Designing a minibinder for an FG-GAP repeat protein

The surface the binder covers on this FG-GAP repeat protein from Synergistales consists of strands and adjoining loops, where hydrophobic side chains lie alongside charged and polar ones. The binder is a helical protein of 92 residues. All structures and outcomes here are computed, and none comes from an experiment.

Target sequence: MRRPRIWLQAARLSVLVGLFLNGLAYRVWAAPVSSLIERFQECVPDREILLTLAGDCNADGIEDLVVMYRENENENRMVAVYSSNGNFLVSEWTRAPLENYRMQWRDIDERPPVELLVSGQKGIHIGFAVFRFVEGKWISLFGEGMEDCC

Starting binder: SMKEKIEELLGVLEEADPEEALALLRALLKEAIESNKKYGGISAEDFSYLNKLFDIVEDFSEGKISKKTYQKAIASFKEKPGYDVSEFLELQ

The two are predicted to dock like this:
């Protein structure tokens, strides 16, 4: 009779414990949107949140939150609240459209991290950009009209 | 030019299978990303067409619309001029 390796025995025990504690572990591992919003508000206080989009913006397997917010009556901005080294951080901001703004995940090239499409307008000036999240920043891959719409 | 590439794409999309259609559209968008470094980006008008096409092709690839419905939608896109940027925003 062969005795399994200790890591196999630990793996089986971890599965049983994991099933029993899924509810608790789920609440701890899957941060609710309200917790990510609180993290945003700690770092960027007193701003009106305009739009949020949940997703894994840095491809680490942990759900993050994109937050678009009003900086002032003439400027909107967006950031990611993203996981890094066991913490949620707020990214560098980039400008966002003033009106009719939309954010959507758009998997253009099937390479992680997934691309973020941002579009909107300022009066008659229409703009869009496709971003990739890299090292705490939204990097524009291509776009049009963002200098005028935003 | 990107307009010529979009017209060429539309010519093949109508008869494409779901997986083929999505792959063709992604290939064009990847090229647009790569060419942005050399020649500037895609226009808002051209991107509006591609983004709306992406929505339709994605629904087709996921089985949410029939091939008949898909082909009708593609045919409608082929008839529209290249100035439908407002259509992109109206879907918001």
């Amino acid at each position: 009779m062969r005795r399994p390796r200790i890591w196999l025995q630990a793996a089986r025990l971890s599965v049983l414990v994991g099933l029993f504690l899924n509810g608790l572990a789920y609440r701890v591992w899957a941060a609710p949107v309200s917790s990510l919003i609180e993290r945003f508000q700690e770092c960027v206080p007193d701003r009106e949140i305009l739009l949020t989009l949940a997703g894994d913006c840095n491809a680490d397997g942990i759900e993050d939150l994109v937050v678009m917010y009003r900086e002032n009556e003439n400027e909107n901005r967006m950031v990611a609240v993203y996981s890094s080294n066991g913490n949620f951080l707020v990214s560098e901001w980039t400008r966002a459209p003033l009106e009719n703004y939309r954010m959507q995940w758009r998997d253009i090239d099937e390479r992680p991290p997934v691309e973020l499409l941002v579009s909107g307008q300022k009066g008659i000036h229409i703009g869009f950009a496709v971003f990739r999240f890299v090292e705490g920043k939204w990097i524009s891959l291509f776009g049009e009209g963002m200098e005028d719409c935003c | 030019s990107m307009k010529e590439k979009i017209e060429e794409l539309l010519g093949v999309l109508e008869e494409a299978d779901p997986e083929e259609a999505l792959a063709l559209l992604r290939a064009l968008l990847k090229e647009a990303i790569e060419s942005n470094k050399k020649y500037g980006g895609i226009s808002a008008e051209d991107f509006s067409y591609l983004n709306k096409l992406f929505d339709i092709v994605e629904d087709f690839s996921e089985g949410k619309i029939s091939k008949k419905t898909y082909q009708k939608a593609i045919a409608s896109f082929k008839e529209k001029p290249g100035y439908d940027v407002s259509e992109f925003l109206e879907l918001q």

Each step alters the running best, initially the starting binder, and is compared with it. Changes are always in the binder, and every residue numbered 100 or higher belongs to the target.

Step 1. What does p.Arg26Asn do in helix 2?

Result: It is predicted to impair binding. Binder Arg26 forms salt bridges with target Asp107 and Glu110, hydrogen-bonds to the Asp107 backbone and rests against Ile108. The variant cannot be placed reliably on the target. A short, neutral asparagine probably lacks the reach and charge for this acidic loop.

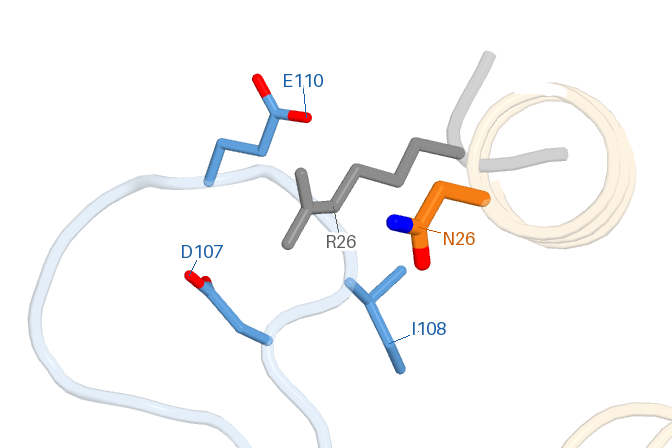
Binder change p.Arg26Asn, with the old side chain gray, the new one orange, and target Asp107, Ile108 and Glu110 blue. Throughout, dashed lines are the polar contacts of just the one model drawn; some don't hold up in repeat predictions, and the text doesn't count them.

Step 2. How does p.Asn51Asp fare in helix 3?

Result: The calculation disfavors it. Binder Asn51 hydrogen-bonds to target Arg106. Aspartate might seem a natural partner for arginine, yet no dependable complex emerges. The neutral amide, which can donate as well as accept hydrogen bonds, may suit this site better.

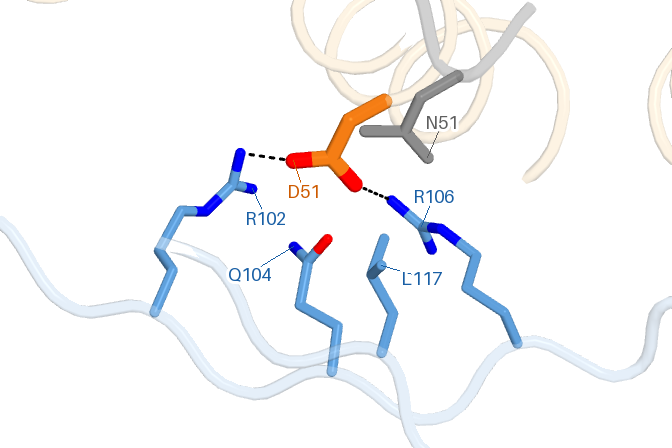
Binder p.Asn51Asp with target Arg102, Gln104, Arg106 and Leu117.

Step 3. What follows from p.Asp55Glu in helix 3?

Result: Predicted binding is greatly impaired. Binder Asp55 makes a salt bridge with target Arg106, whereas the glutamate variant's placement is uncertain. Since the charge is the same, the extra length is the likely problem.

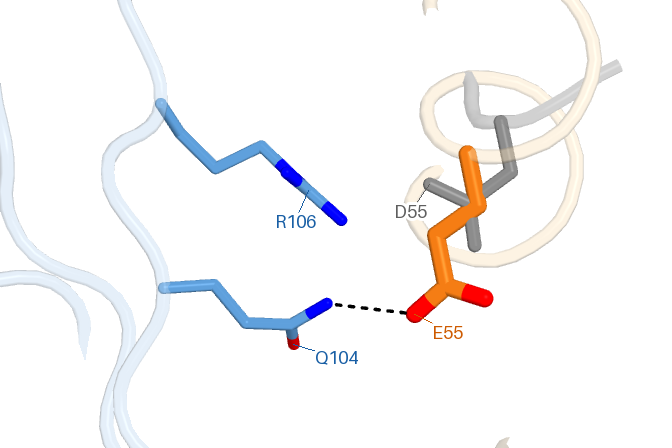
Binder p.Asp55Glu with target Gln104 and Arg106.

Step 4. What is the effect of p.Phe54Thr, also in helix 3?

Result: The change is disfavored by the calculation, so the starting binder remains the running best. The ring of binder Phe54 lies against target Arg106. With threonine there is no trustworthy arrangement to inspect, but a small side chain plausibly cannot replace the flat aromatic face offered to the arginine.

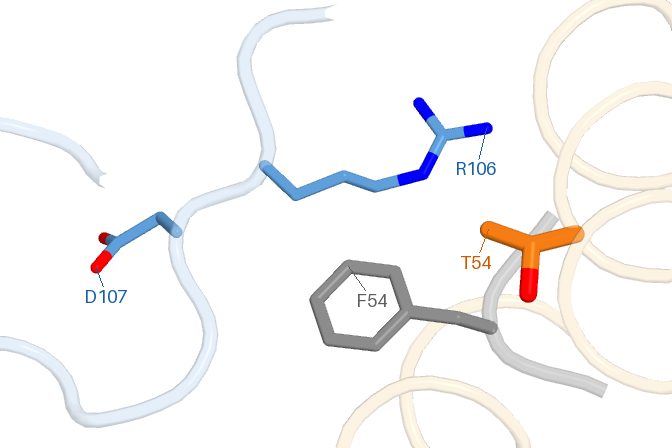
Binder p.Phe54Thr with target Arg106 and Asp107.

Step 5. What happens with p.Phe47Met in helix 3?

Result: It is predicted to improve binding and is carried forward. Binder Phe47 touches target Leu117, Phe128, Val130 and Phe142, while methionine keeps only the phenylalanines. The binder shifts, bringing its Ile33 against Val130, Ser48 against Phe128 and Asn51 against Leu117, although losses include the salt bridge from its Arg26 to Asp107. Flexible methionine may let the helices settle more comfortably on the hydrophobic patch.

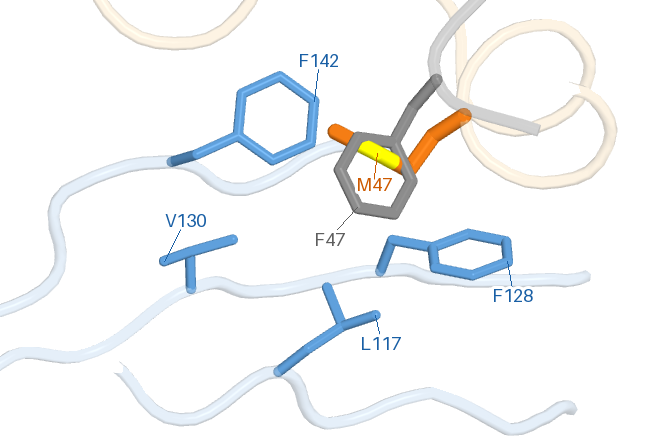
Binder p.Phe47Met with target Leu117, Phe128, Val130 and Phe142.

Step 6. How do p.Ile42Arg, in the loop before helix 3, and p.Asn51Asp fare together?

Result: The calculation disfavors the pair. Binder Arg42 touches target Phe142, as isoleucine does. Binder Asp51 forms salt bridges with Arg102 and Arg106 but lacks the asparagine's hydrogen bond to Gln104. The binder moves, and its Asp55 also loses a hydrogen bond to Gln104. The new salt bridges may not repay these losses, though the effects of the two changes cannot be separated.

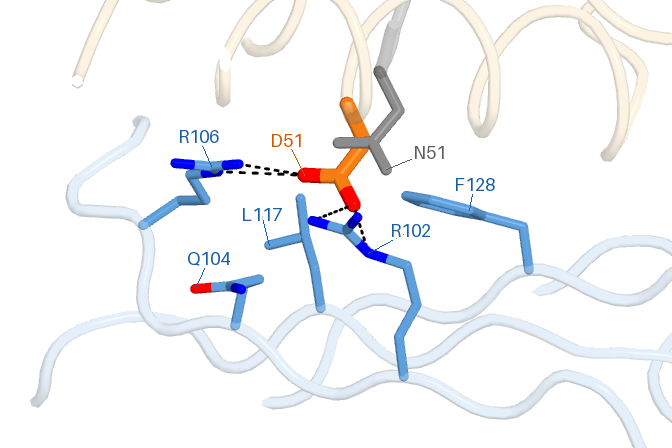
Binder p.Asn51Asp with target Arg102, Gln104, Arg106, Leu117 and Phe128.

Step 7. What does p.Ile42Val do in that loop?

Result: Predicted binding improves greatly, and this becomes the running best. Valine keeps the isoleucine's contact with target Phe142. As the binder repositions, its Lys30 meets Asp109, its Asn36 hydrogen-bonds to Glu144 and its Ala44 reaches Gly127, while Ser48 eases off Phe128 and Asn51 leaves Leu117. The smaller hydrophobic side chain may allow its neighbors a closer approach.

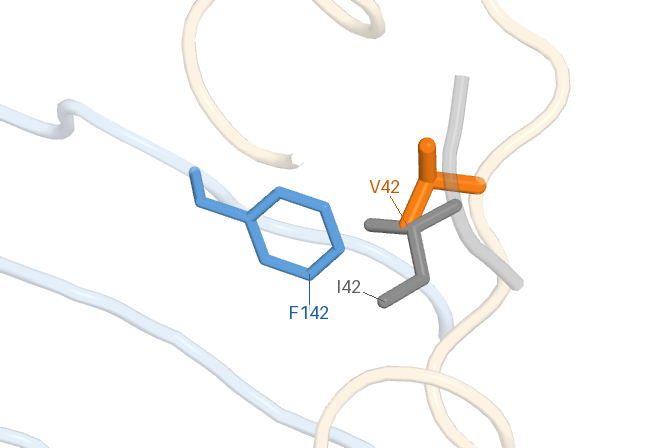
Binder p.Ile42Val with target Phe142.

Step 8. How does p.Asp55Glu behave in this background?

Result: It is strongly disfavored by the calculation. Binder Asp55 now forms salt bridges with target Arg102 and Arg106 and a hydrogen bond with Gln104. Glutamate again leaves the complex ill-defined, suggesting that this polar cluster needs the shorter acid.

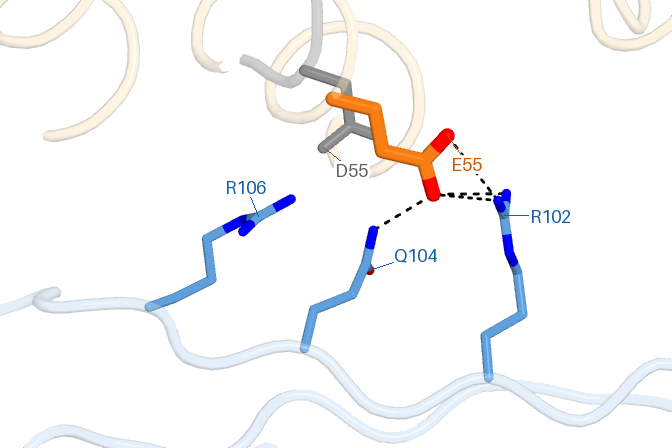
Binder p.Asp55Glu with target Arg102, Gln104 and Arg106.

Step 9. What comes of combining p.Ser48Ile and p.Phe54Tyr in helix 3?

Result: The calculation favors the pair, and both join the running best. Binder Ser48 only grazes target Phe128, whereas isoleucine sits against the ring. Tyr54 preserves the aromatic contact with Arg106. Farther away, binder Leu89 gains contact with Ile126, and Gln92 meets Arg102 and hydrogen-bonds to the Asn100 backbone. Better hydrophobic cover for Phe128 is a plausible contribution, but neither change is tested alone.

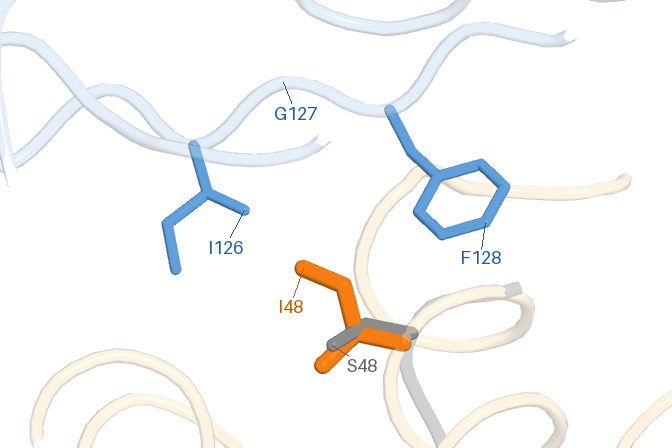
Binder p.Ser48Ile with target Ile126, Gly127 and Phe128.

Step 10. What about p.Ile33Phe in helix 2 with p.Leu89His in helix 5?

Result: Together they are predicted to impair binding severely. Binder Ile33 nestles among target Ile108, Val130, Leu141 and Phe142, of which phenylalanine retains only Ile108 and Phe142. Binder Leu89 covers Gly120, Gln121 and Ile126, while histidine finds no lasting partner. The binder also shifts, breaking the hydrogen bond from its Asn36 to Glu144. Either aliphatic side chain, or both, may fit better than a ring.

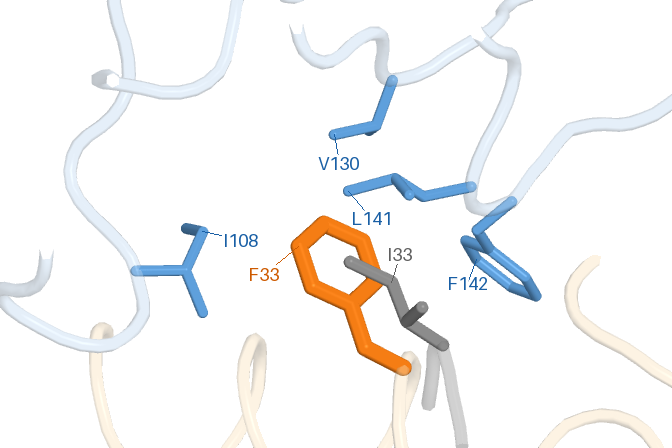
Binder p.Ile33Phe with target Ile108, Val130, Leu141 and Phe142.

Step 11. What do p.Ala44Lys and p.Glu58Lys do in helix 3?

Result: The calculation strongly disfavors them. In the running best, binder Ala44 lies against target Ile126, Gly127 and Glu144, and Glu58 forms a salt bridge with Arg106. The variant has no reliable placement. Lysine could be too bulky at position 44, be repelled by Arg106 at position 58, or both.

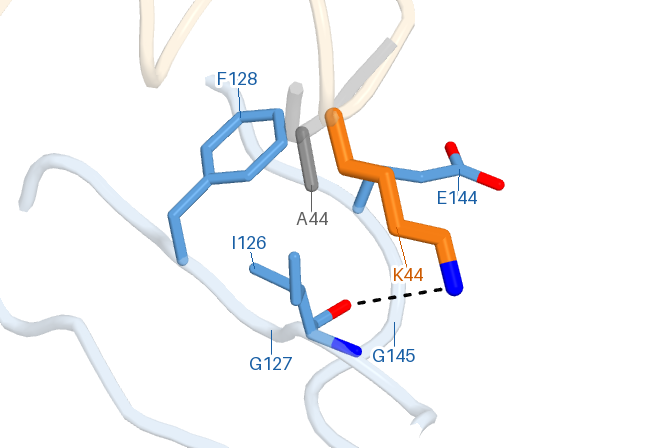
Binder p.Ala44Lys with target Ile126, Gly127, Phe128, Glu144 and Gly145.

Step 12. How does p.Glu45Ser fare in helix 3?

Result: Predicted binding is essentially unchanged, and the running best keeps glutamate. Either side chain merely brushes target Ile126, which suggests a peripheral position. Binder Ile48 gains a contact with Ile126, to no evident benefit.

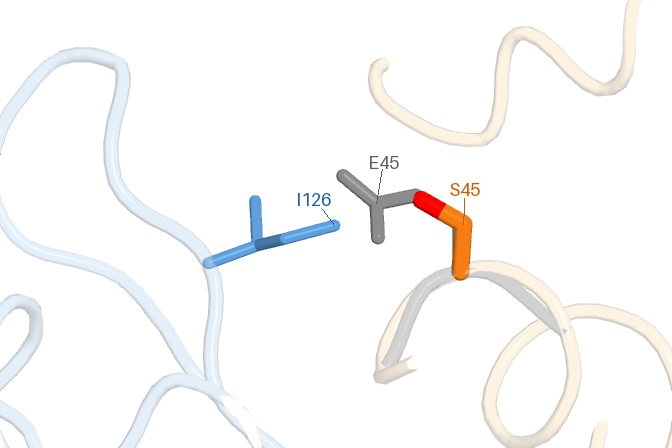
Binder p.Glu45Ser with target Ile126.

Step 13. What follows from p.Met47Glu with p.Asn51Glu in helix 3?

Result: Binding is predicted to be sharply impaired. Binder Met47 rests on target Phe128 and Phe142, and Asn51 hydrogen-bonds to Gln104 and Arg106. The variant's contacts cannot be assigned with confidence. Burying a charge against aromatic rings is probably costly, and the loss of the amide at position 51 may add to that cost.

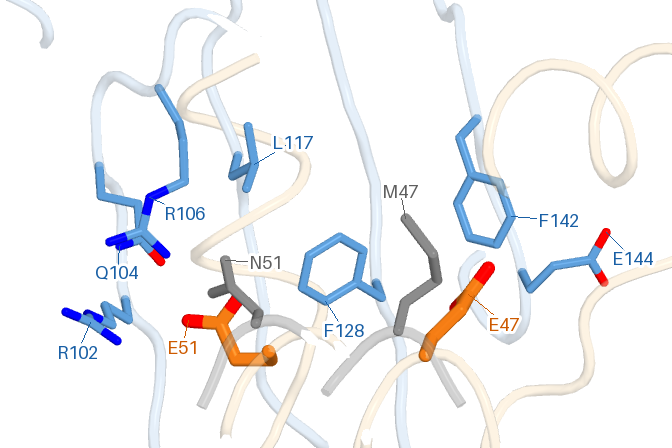
Binder p.Met47Glu and p.Asn51Glu, overlaid on the earlier design's pose, with target Arg102, Gln104, Arg106, Phe128 and Phe142.

Step 14. What happens with p.Lys37Leu in helix 2 and p.Ala44Leu in helix 3?

Result: This pair is heavily disfavored by the calculation. Binder Leu37 settles against target Leu141, which lysine hardly reaches. Leu44 keeps Ile126 and Glu144 but trades Gly127 for Phe128. Despite gains that include a hydrogen bond from binder Tyr54 to the Asp107 backbone, binder Ile33 loses Phe142, Asn36 loses Glu144 and Ile48 loses Phe128. Bulk at position 44 may displace these neighbors, although Leu37 could share the blame.

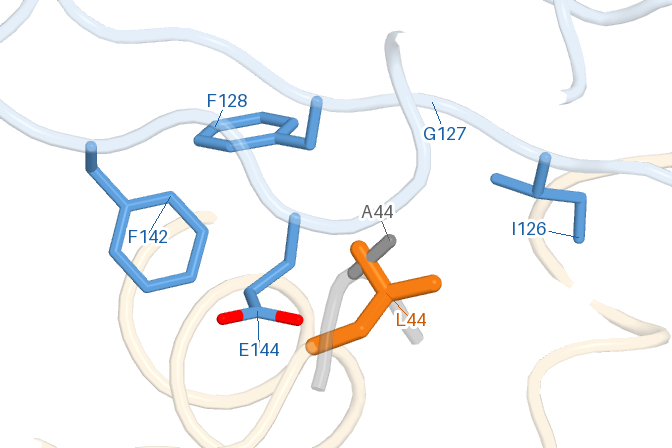
Binder p.Ala44Leu with target Ile126, Gly127, Phe128, Phe142 and Glu144.

Step 15. What does p.Ala44Val do by itself?

Result: It is predicted to impair binding. Like alanine, valine touches target Ile126, Gly127 and Glu144. Binder Val85 and Phe88 gain contact with Ile126, but Ile33 again parts from Phe142. The local contacts do not explain the outcome, though every replacement tried here is consistent with there being little room beside Gly127.

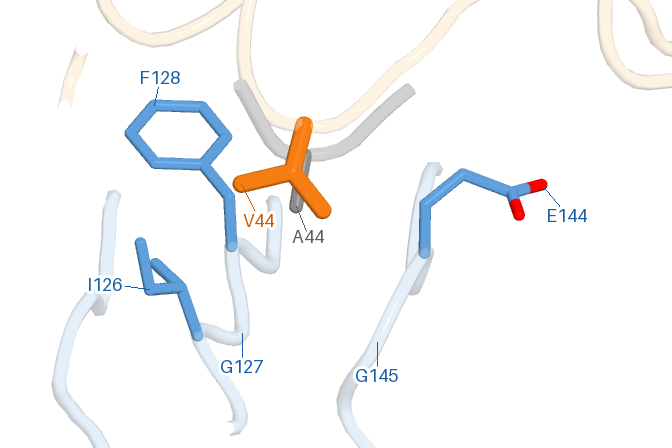
Binder p.Ala44Val with target Ile126, Gly127, Phe128, Glu144 and Gly145.

Step 16. How do p.Leu29Trp in helix 2 and p.Asp55Trp in helix 3 fare?

Result: The calculation disfavors them by a wide margin. Binder Leu29 scarcely meets target Ile108, while tryptophan spreads over Ile108, Leu117 and Phe128. Trp55 leans on Arg102 and Gln104 but cannot make the aspartate's salt bridges. Binder Arg26 loses its hydrogen bond to the Asp107 backbone, Lys30 leaves Asp109 and Ile33 leaves Val130. The added bulk apparently fails to compensate, and either change may be responsible.

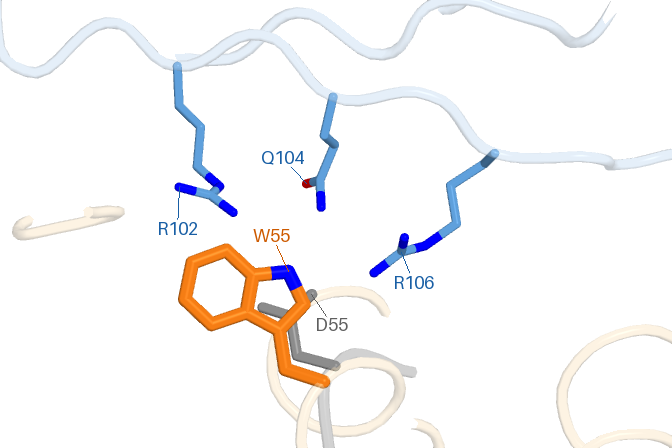
Binder p.Asp55Trp with target Arg102, Gln104 and Arg106.

Step 17. What is the effect of p.Glu90Ala in helix 5?

Result: The calculation shows no clear preference, so the change is not kept. Glutamate and alanine both only skim target Asn100, so this side chain probably contributes little.

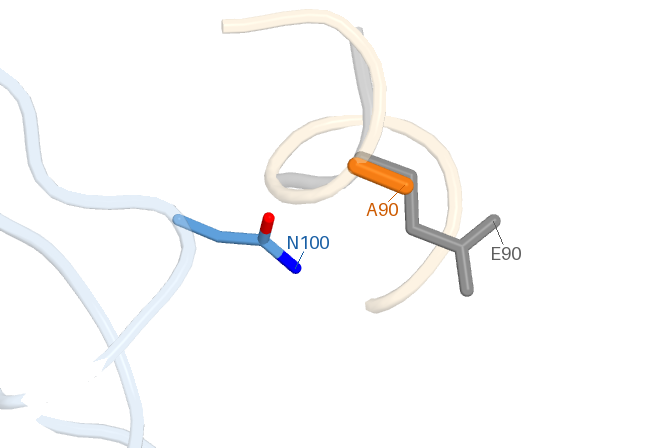
Binder p.Glu90Ala with target Asn100.

The overall best is the design from step 9, carrying p.Ile42Val, p.Phe47Met, p.Ser48Ile and p.Phe54Tyr. The calculation strongly favors it over the start and models its interface with confidence.

Final binder: SMKEKIEELLGVLEEADPEEALALLRALLKEAIESNKKYGGVSAEDMIYLNKLYDIVEDFSEGKISKKTYQKAIASFKEKPGYDVSEFLELQ

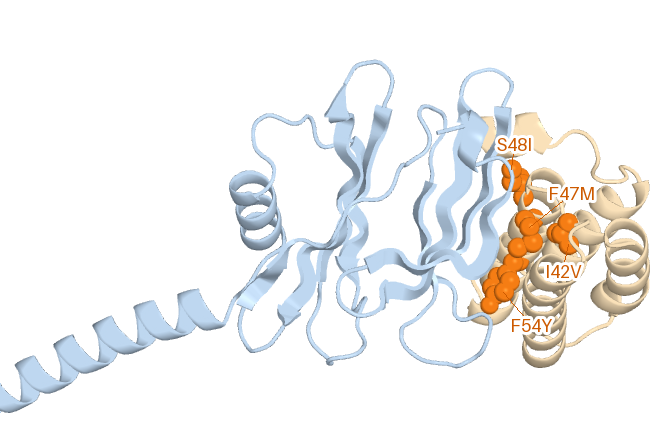
The whole final complex, with the target pale blue, the binder pale orange and side chains that differ from the start as orange spheres.

Over the target's hydrophobic patch around Phe128 and Phe142, the predictions favor nonpolar binder side chains of moderate size: isoleucine at 33, valine at 42, flexible methionine at 47 and isoleucine at 48, the last tested only together with Tyr54. They prefer a small alanine at 44, opposite target Gly127, while binder Leu89 covers nearby Ile126.

At the target's Arg102, Gln104 and Arg106, the predictions favor a neutral asparagine at binder position 51, an aromatic ring at 54 and the short aspartate at 55, with Glu58 supplying a further salt bridge. Facing the acidic loop around target Asp107, they prefer arginine to asparagine at 26. Binder positions 45 and 90 appear indifferent to the changes tried. What the predictions advise against is an acid at 51, a longer side chain at 55, a larger one at 44 and loss of the ring at 54. On the weaker evidence of paired changes, they also discourage an acid at 47, a positive charge at 58 and rings at 29, 33 or 89.